Designing a nanobody against an OmpR/PhoB-type domain

The target is an OmpR/PhoB-type domain-containing protein from Alicyclobacillus: MRSGKEILLSDMEFRLLDELFRKRNQIVPTSDLIYALWNTVPTACRANLANLIYRLRNHLGDRSLIVSVHGVGYMLRVSQDYLERIVNQMVTMVVA

The starting nanobody, numbered sequentially along its chain, is: EVQLVESGGGLVQAGGSLRLSCVASGITGSINFMAWYRQPPGNERDWVATIVYEFTKYADSVKGRFTVSRDNAKNTLYLQMNSLEPEDTATYYCWDFYRNIWGQGTLVTVSS

Computed backbone of the complex, before any changes:
């Protein structure tokens, strides 16, 4: 059983998070993200990526974690505070 | 459908070692946000260790004795347990945070 705070990530949200985390604190170009997620040219999936970024931001619970750089790409900000917050959420789960 | 299956539990003498495995099946992504919990007989489920990508954190009671690790190629989470004590006797569970799934558990019994 989950506590009332848990948010499930879809498979695509998980894959996006993995790509951003691999190059955390660095801007990942939109073209690289689209290729990694859909194995296609950048113009085919820009709206899909934007929607996926929006959903991931909401599910992570802090919209500032993913920085948009217009015309370039996206970056996941990973700090000690971020890591501590995630780990603490995982430690405090209530199990029924 | 994603499933987690723990294995590697058993009976071991105090001071001994065991390595637990948690195999994730039915996933298309990685297992990057994982934890181990344990439930001693007659007690609540307690947190043991957490791994987020390459970052780890441990309960004070197991620091220095237990090591969590992951092999993404095999979608397998490990818990290496060294210098086991009778107080480590419990059913051990792995947990995938963002998918919110638990394994069925594997029993570890440490005899004095």
């Amino acid at each position: 059983m989950r506590s009332g705070k848990e948010i499930l990530l879809s498979d695509m949200e998980f894959r996006l998070l993995d790509e951003l985390f691999r190059k955390r604190n660095q801007i990942v170009p939109t073209s690289d993200l689209i290729y990694a997620l859909w194995n296609t040219v950048p113009t085919a999936c820009r709206a899909n990526l934007a929607n996926l970024i929006y959903r991931l931001r909401n599910h992570l619970g802090d919209r500032s974690l993913i920085v948009s750089v217009h015309g370039v790409g996206y970056m996941l900000r990973v700090s000690q505070d971020y890591l501590e917050r995630i780990v603490n959420q995982m430690v405090t789960m209530v199990v029924a | 459908e994603v499933q987690l299956v723990e294995s590697g539990g058993g009976l071991v003498q105090a001071g001994g070692s065991l390595r637990l495995s948690c195999v994730a099946s039915g996933i298309t992504g990685s297992i990057n946000f994982m934890a181990w919990y344990r439930q001693p007989p007659g007690n609540e489920r307690d947190w043991v260790a957490t791994i987020v990508y390459e970052f780890t954190k441990y309960a004070d009671s197991v620091k220095g004795r237990f090591t969590v690790s992951r092999d993404n190629a095999k979608n397998t989470l490990y818990l290496q347990m060294n210098s086991l004590e009778p107080e480590d006797t419990a059913t051990y569970y792995c947990w995938d945070f963002y998918r919110n799934i638990w394994g069925q558990g594997t029993l570890v019994t440490v005899s004095s």

Every structure and outcome here is a computer prediction, and binding has not been measured.

The starting design serves as the first parent sequence. Its F33, in CDR1, rests against target F14, L17, I86 and M90, while Y53, in CDR2, hydrogen-bonds to target D18 and touches F21. What does F33L/Y53H do? The modelled interface deteriorates sharply, leaving no reliable placement for the candidate. Smaller side chains may cover this hydrophobic surface less well, but either substitution could be responsible.

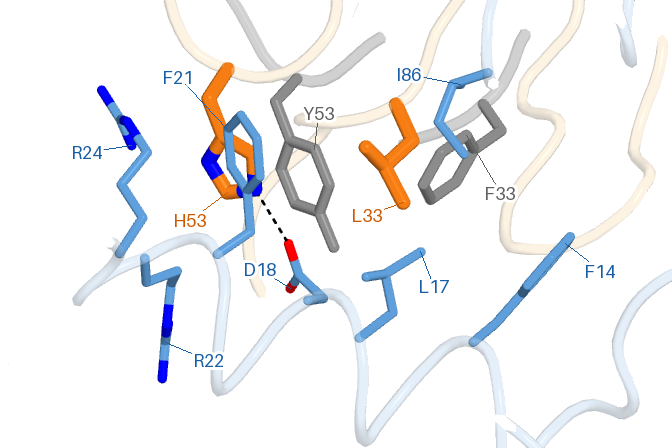
F33L/Y53H near target F14, L17, D18 and F21, with old side chains gray, new ones orange and target residues blue. These views use one predicted model apiece and draw its polar contacts as dashes; the text counts only contacts that most of the models share.

Beside binder Y53 and its bond to target D18, E54 forms a salt bridge with target R24. How does Y53H/E54W fare? It is a much poorer predicted binder, with no dependable pose. Tryptophan cannot supply the negative charge that pairs with R24, though the histidine may also contribute.

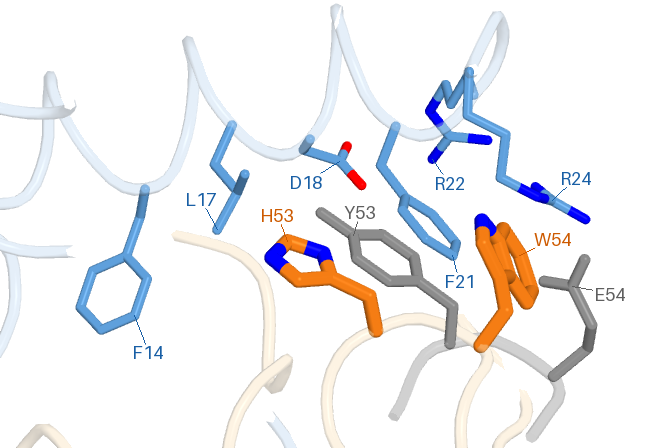
Y53H/E54W near target D18, F21 and R24.

In CDR2, V52 only grazes target I86, V87 and M90, and F55 lies against target F21 and L83. In CDR3, W95 contacts target M90. What follows from V52M/F55I/W95M? The modelled interface improves, and this candidate becomes the parent sequence. M52 reaches target F21 and L83, I55 keeps both of those contacts, and M95 meets target M93. The longer, flexible methionine at 52 plausibly fills space that valine leaves open, although the gain belongs to the substitutions as a set.

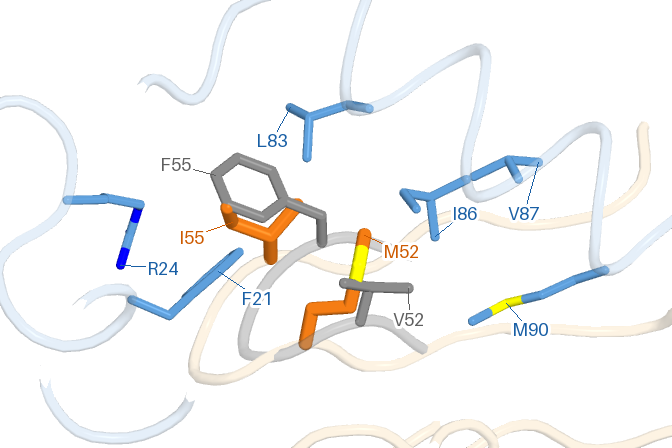
V52M/F55I near target F21, L83, I86 and V87.

Binder Y53 now hydrogen-bonds to the side chain and backbone of target D18 and lies along F21 and R22. S30 brushes target F14 and D18, and K57 touches target V87. What is the effect of S30E/Y53F/K57S? It is computed to be strongly unfavorable, and no convincing complex emerges. Phenylalanine lacks the hydroxyl that bonds to D18, and glutamate may be repelled by that same aspartate.

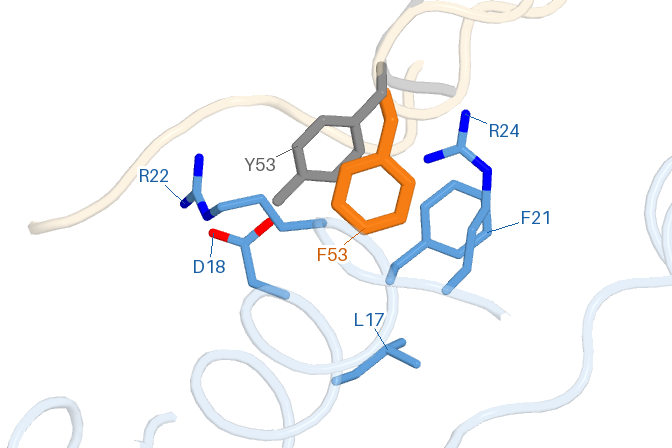
Y53F overlaid on the parent pose, near target D18, F21 and R22.

What about S30G/Y53T/K57R, at the same positions facing target F14, D18, F21, R22 and V87? The modelled interface again deteriorates greatly, with the nanobody's position uncertain. Threonine may be too short to reproduce the tyrosine's bonds, and glycine may loosen CDR1.

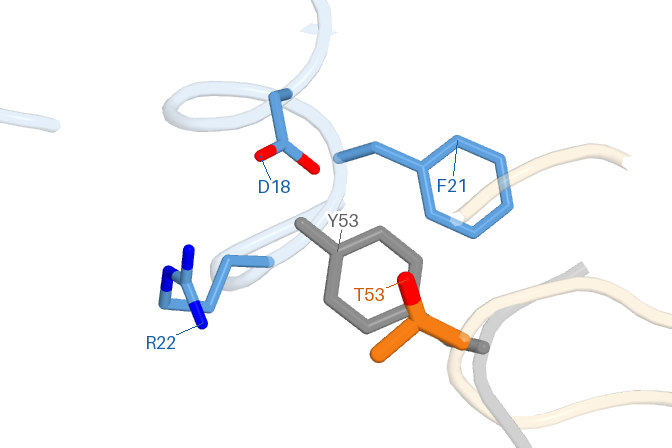
Y53T overlaid on the parent pose, near target D18, F21 and R22.

Binder F97, in CDR3, sits against target M90 and M93, while Y53 and E54 engage target D18 and R24. How does Y53S/E54Y/F97Y compare with the parent sequence? It is a far poorer predicted binder that finds no trustworthy pose. It strips CDR2 of both a ring and a charge, so the hydroxyl added at 97 cannot be judged separately.

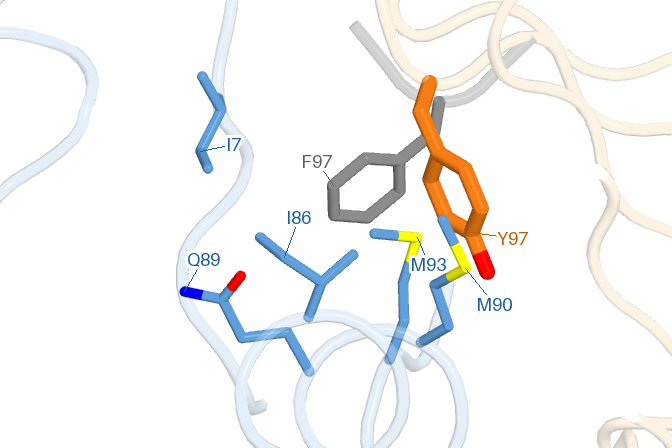
F97Y overlaid on the parent pose, near target Q89, M90 and M93.

Binder F33 contacts target F14 and F21, near the place where Y53 bonds to target D18. What happens with F33Y/Y53L? The pair is computed to be highly unfavorable, and the model cannot settle on a complex. Leucine offers no polar group to D18, and a hydroxyl at 33 may be awkward to bury.

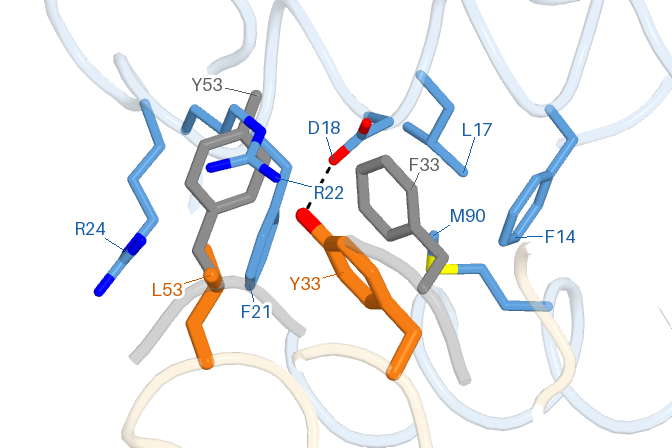
F33Y/Y53L near target F14, D18 and F21.

Binder K57 touches target V87. In CDR3, R99 leans on target F14 and N100 hydrogen-bonds to target E6. What does K57L/R99K/N100S bring? The modelled interface deteriorates markedly. L57 contacts target L83 as well as V87, but K99 only skims target D11 and S100 has no stable partner. The nanobody shifts, and its N32 loses a hydrogen bond to target D18. Weaker anchoring by CDR3 probably outweighs the added hydrophobic contact.

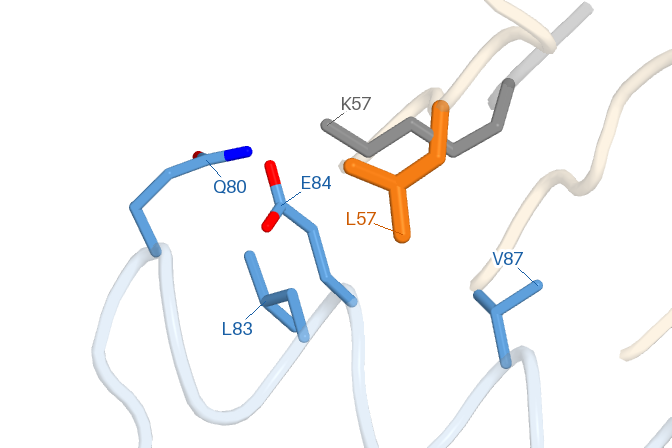
K57L near target L83 and V87.

Binder T28, in CDR1, hydrogen-bonds to target D11. I55 covers target F21 and L83, and F97 covers target M90 and M93. How does T28N/I55Q/F97E turn out? This is a much poorer predicted binder, without a credible placement. Putting an amide and a carboxylate against oily surfaces likely costs both packing and contact with water.

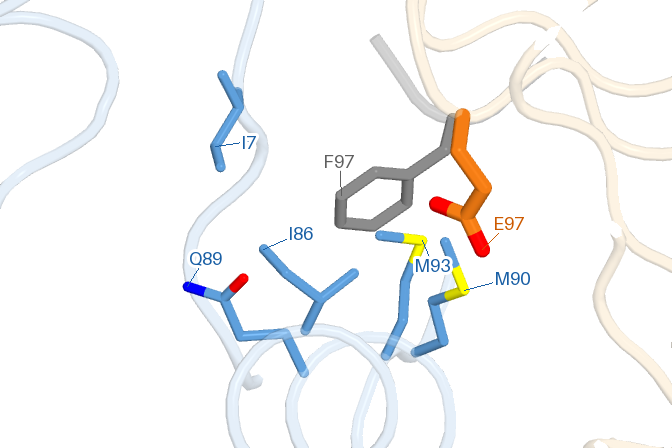
F97E overlaid on the parent pose, near target M90 and M93.

Binder S30 lightly contacts target F14 and D18, and Y53 spans target D18, F21 and R22. What comes of S30K/Y53S? The change is computed to be very unfavorable, with no pose that can be trusted. Lysine could in principle pair with D18, but it may be too long here, and serine probably replaces little of what the tyrosine does.

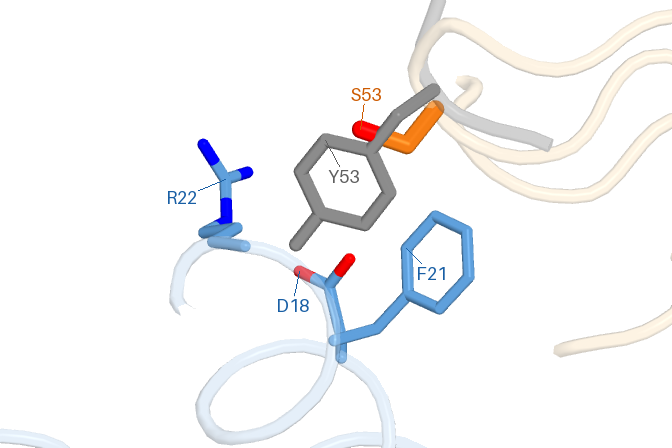
Y53S near target D18, F21 and R22.

Binder Y53 bonds to target D18 alongside F21 and R22, and N100 bonds to target E6. What is the result of Y53D/N100H? The candidate is a better predicted binder and becomes the parent sequence. D53 gives up D18, stays against F21 and R22, and forms a salt bridge with target R24 as binder E54 loses its own. H100 keeps the E6 bond, lies along target I7 and L8, and hydrogen-bonds to the I7 backbone. Tyrosine at 53 is therefore dispensable in this pairing. Aspartate likely suits the nearby arginines while histidine grips more of the target loop, but their shares of the gain are unknown.

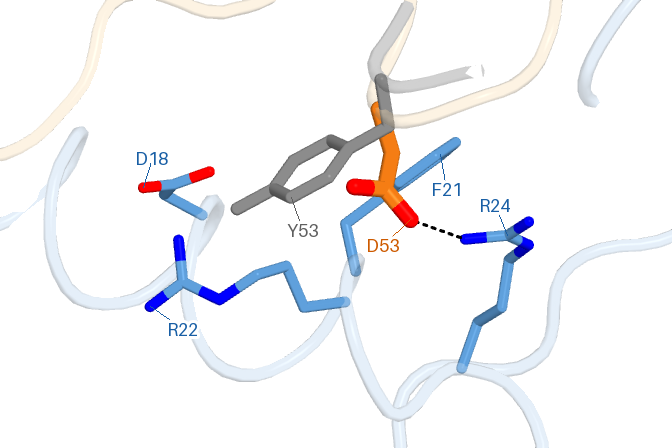
Y53D near target D18, F21, R22 and R24.

Binder D53 now pairs with target R24, I55 touches target F21, R24 and L83, and F97 meets target Q89, M90 and M93. How does D53Y/I55F/F97Y perform? The modelled interface deteriorates steeply. Y53 regains target D18, F55 adds target V78, and Y97 lies against target F14, M90 and V94. The nanobody moves, however, and its T28, S30 and N32 lose their hydrogen bonds to target D11 and D18. The bulkier side chains may push CDR1 out of register.

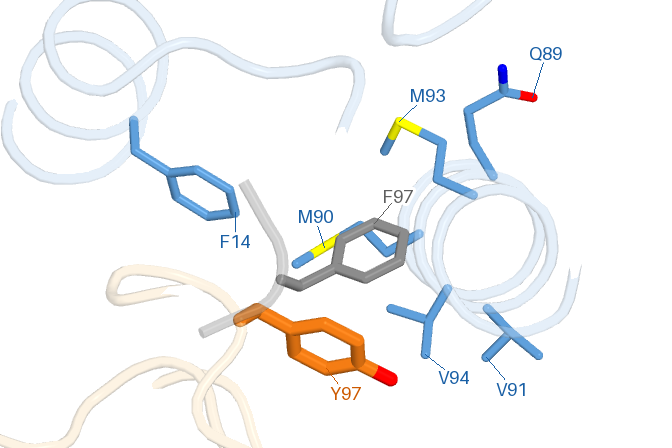
F97Y near target F14, M90 and V94.

Binder F33 contacts target F14, L17 and F21. Y98, in CDR3, lies against target I7, L9, F14 and L17 and makes a backbone-to-backbone hydrogen bond with L9. What does F33G/Y98E do? It is computed to be severely unfavorable, and the nanobody has no well-defined position. Removing both rings probably leaves the hydrophobic patch around F14 and L17 uncovered and puts a charge beside it.

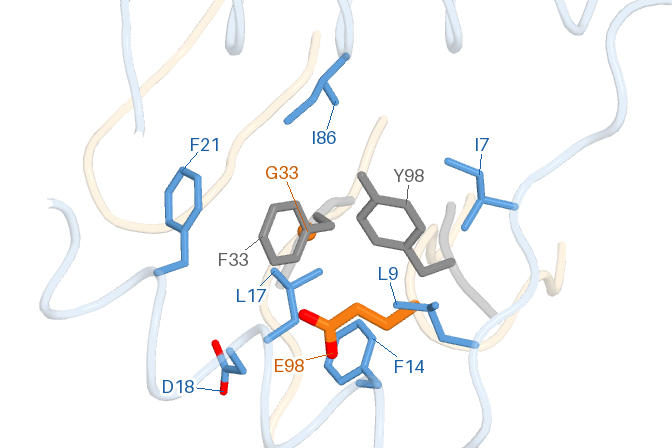
F33G/Y98E overlaid on the parent pose, near target L9, F14, L17 and F21.

Next to binder F33 on target F21, M52 nestles against F21, L83 and I86. R99 forms a salt bridge with target D11 and touches F14. Where does F33Y/M52R/R99S lead? It gives a far poorer predicted binder with no reliable pose. Arginine at 52 would bring a charge into a hydrophobic site, and serine at 99 cannot form the salt bridge. Either could matter, as could the tyrosine.

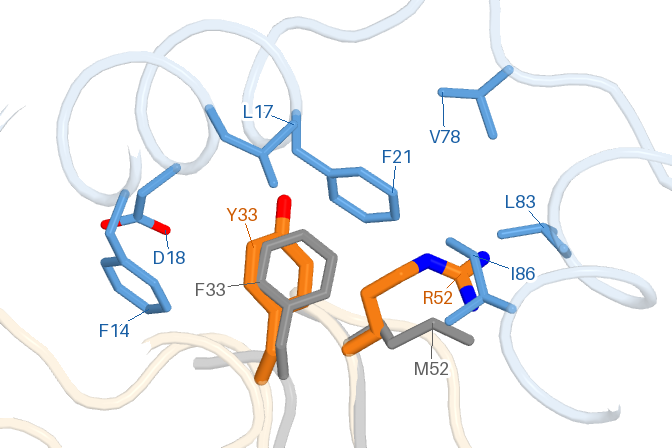
F33Y/M52R overlaid on the parent pose, near target F14, F21, L83 and I86.

Binder Y98 and H100 hold the target loop from E6 to L9, and D53 pairs with target R24. What is the outcome of D53Y/Y98W/H100F? The modelled interface deteriorates substantially. Y53 bonds to target D18 and binder E54 recovers R24, but W98 contacts target F14, L17 and D18 without the L9 backbone bond. F100 touches target K5 and M93 and makes none of the histidine's hydrogen bonds. Losing the polar grip on the loop is a likely cause.

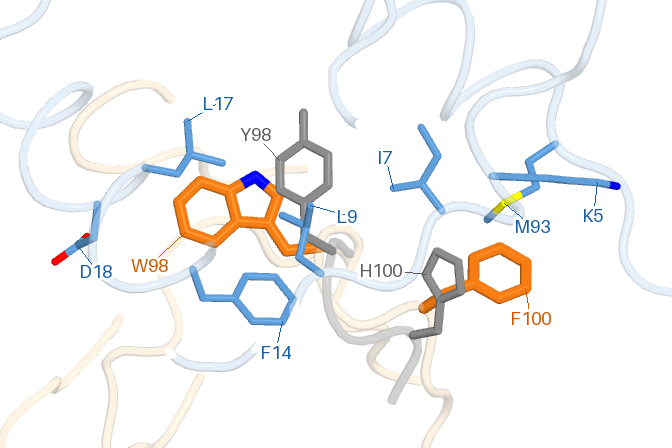
Y98W/H100F near target K5, L9, F14, L17 and M93.

In CDR1, S30 hydrogen-bonds to target D18 and R22, N32 bonds to target D18, and F33 covers target F14, L17 and F21. How does S30R/N32T/F33Y fare? The combination is computed to be strongly unfavorable. R30 forms a salt bridge with D18 but sits close to the positive R22. T32 keeps the D18 bond, and Y33 bonds to target Y82 while leaving F14. Charge repulsion and lost packing may cancel the value of the new polar contacts.

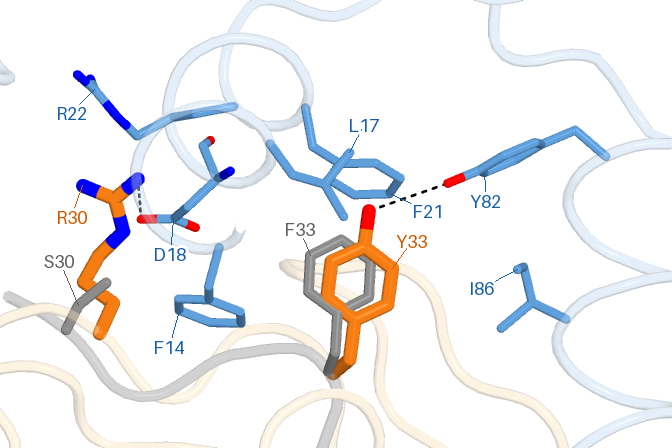
S30R/F33Y near target F14, D18, R22 and Y82.

Binder N32 bonds to target D18, M95 touches target M93, and F97 rests on target Q89, M90 and M93. What follows from N32D/M95W/F97Y? The candidate is a much poorer predicted binder. W95 contacts M90 and M93 and Y97 bonds to Q89, but D32 has no lasting partner. Binder T28 also loses target D11, and F33 loses target F14 and L17. Aspartate, unlike asparagine, cannot normally donate a side-chain hydrogen bond to D18, and repulsion may dislodge CDR1.

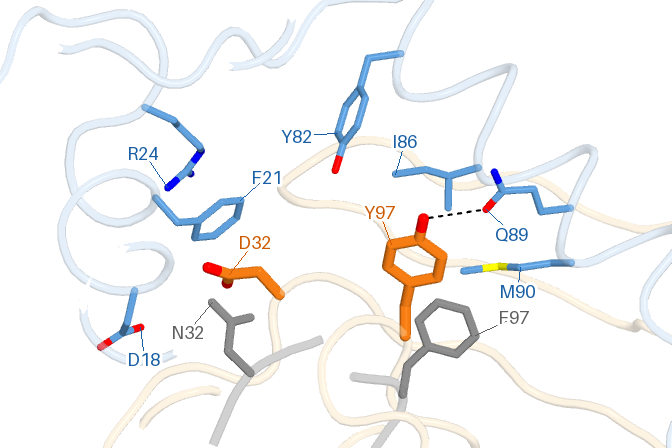
N32D/F97Y near target D18, Q89 and M90.

Binder F33 lies on target F14, L17 and F21, and T50, in CDR2, touches target M90. What is the effect of F33W/T50M? The modelled interface deteriorates heavily. W33 keeps those contacts, reaches M90 and bonds to target D18, while M50 adds target V87. Yet the pose shifts, breaking the bonds from binder T28, S30 and Y37 to target D11, D18 and the M90 backbone. The extra bulk seems to gain local contacts at the expense of the overall fit.

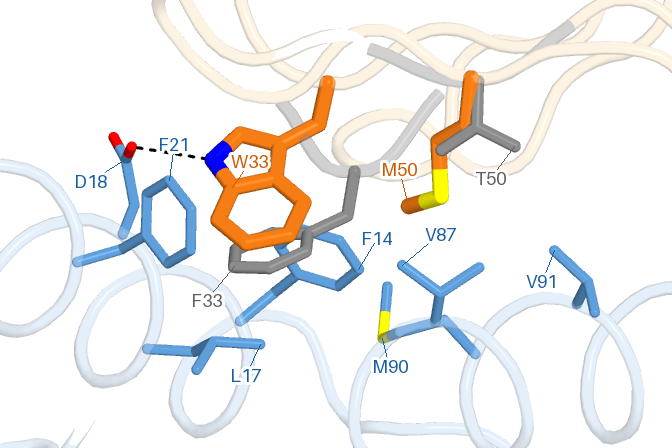
F33W/T50M near target F14, D18, F21, V87 and M90.

Binder N32 bonds to target D18, D53 pairs with target R24, and Y98 contacts target I7, L9, F14 and L17. How does N32D/D53Y/Y98R compare? It is computed to be very unfavorable. Y53 bonds to D18 and R98 forms a salt bridge with it, but D32 makes no steady contact and the L9 backbone bond is gone. The nanobody is displaced, and its T28 and S30 lose target D11 and D18. The new salt bridge apparently cannot repay these losses.

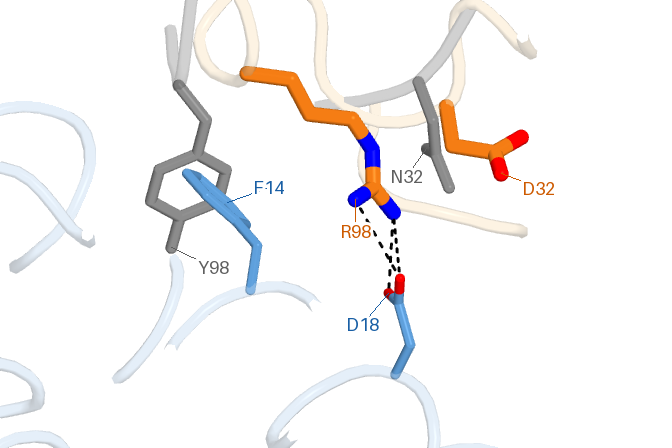
N32D/Y98R near target F14 and D18, with the parent overlaid on the new pose.

The best design overall carries V52M/Y53D/F55I/W95M/N100H. It is a far better predicted binder than the start, although confidence in its modelled interface is only moderate. Its sequence is: EVQLVESGGGLVQAGGSLRLSCVASGITGSINFMAWYRQPPGNERDWVATIMDEITKYADSVKGRFTVSRDNAKNTLYLQMNSLEPEDTATYYCMDFYRHIWGQGTLVTVSS

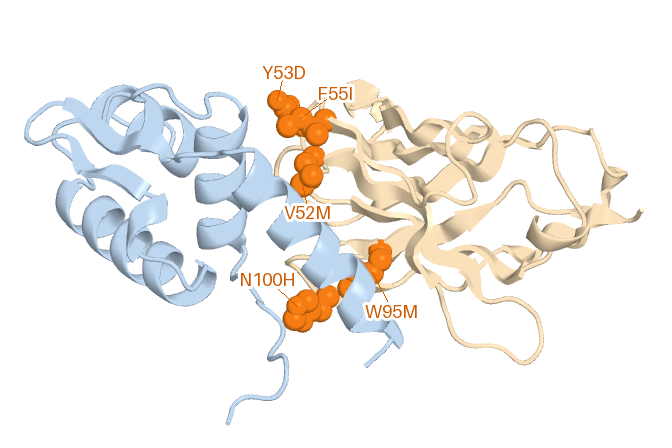
The final complex, with the target pale blue, the binder pale orange and side chains that differ from the start as orange spheres.

The predictions favor a close hydrophobic fit over the target's helices. Binder F33 and Y98 cover target F14 and L17, while M52 and I55 meet target F21 and L83. M95 and F97, with framework residues Y37 and W47, cover the stretch from target V87 to V94.

Around this core, they favor small hydrogen-bonding side chains at binder 28, 30 and 32 for target D11 and D18, aspartate at 53 for target R24, and arginine at 99 for target D11. Binder H100 and the backbone of Y98 secure the target loop from E6 to L9.

They disfavor charges on the hydrophobic patches, an acid at binder 32, long charged side chains at 30, replacement of F33, and added bulk that displaces CDR1. Since every candidate combines substitutions, these preferences are inferences, but new contacts repeatedly fail to compensate when the existing hydrogen bonds of CDR1 or CDR3 are lost.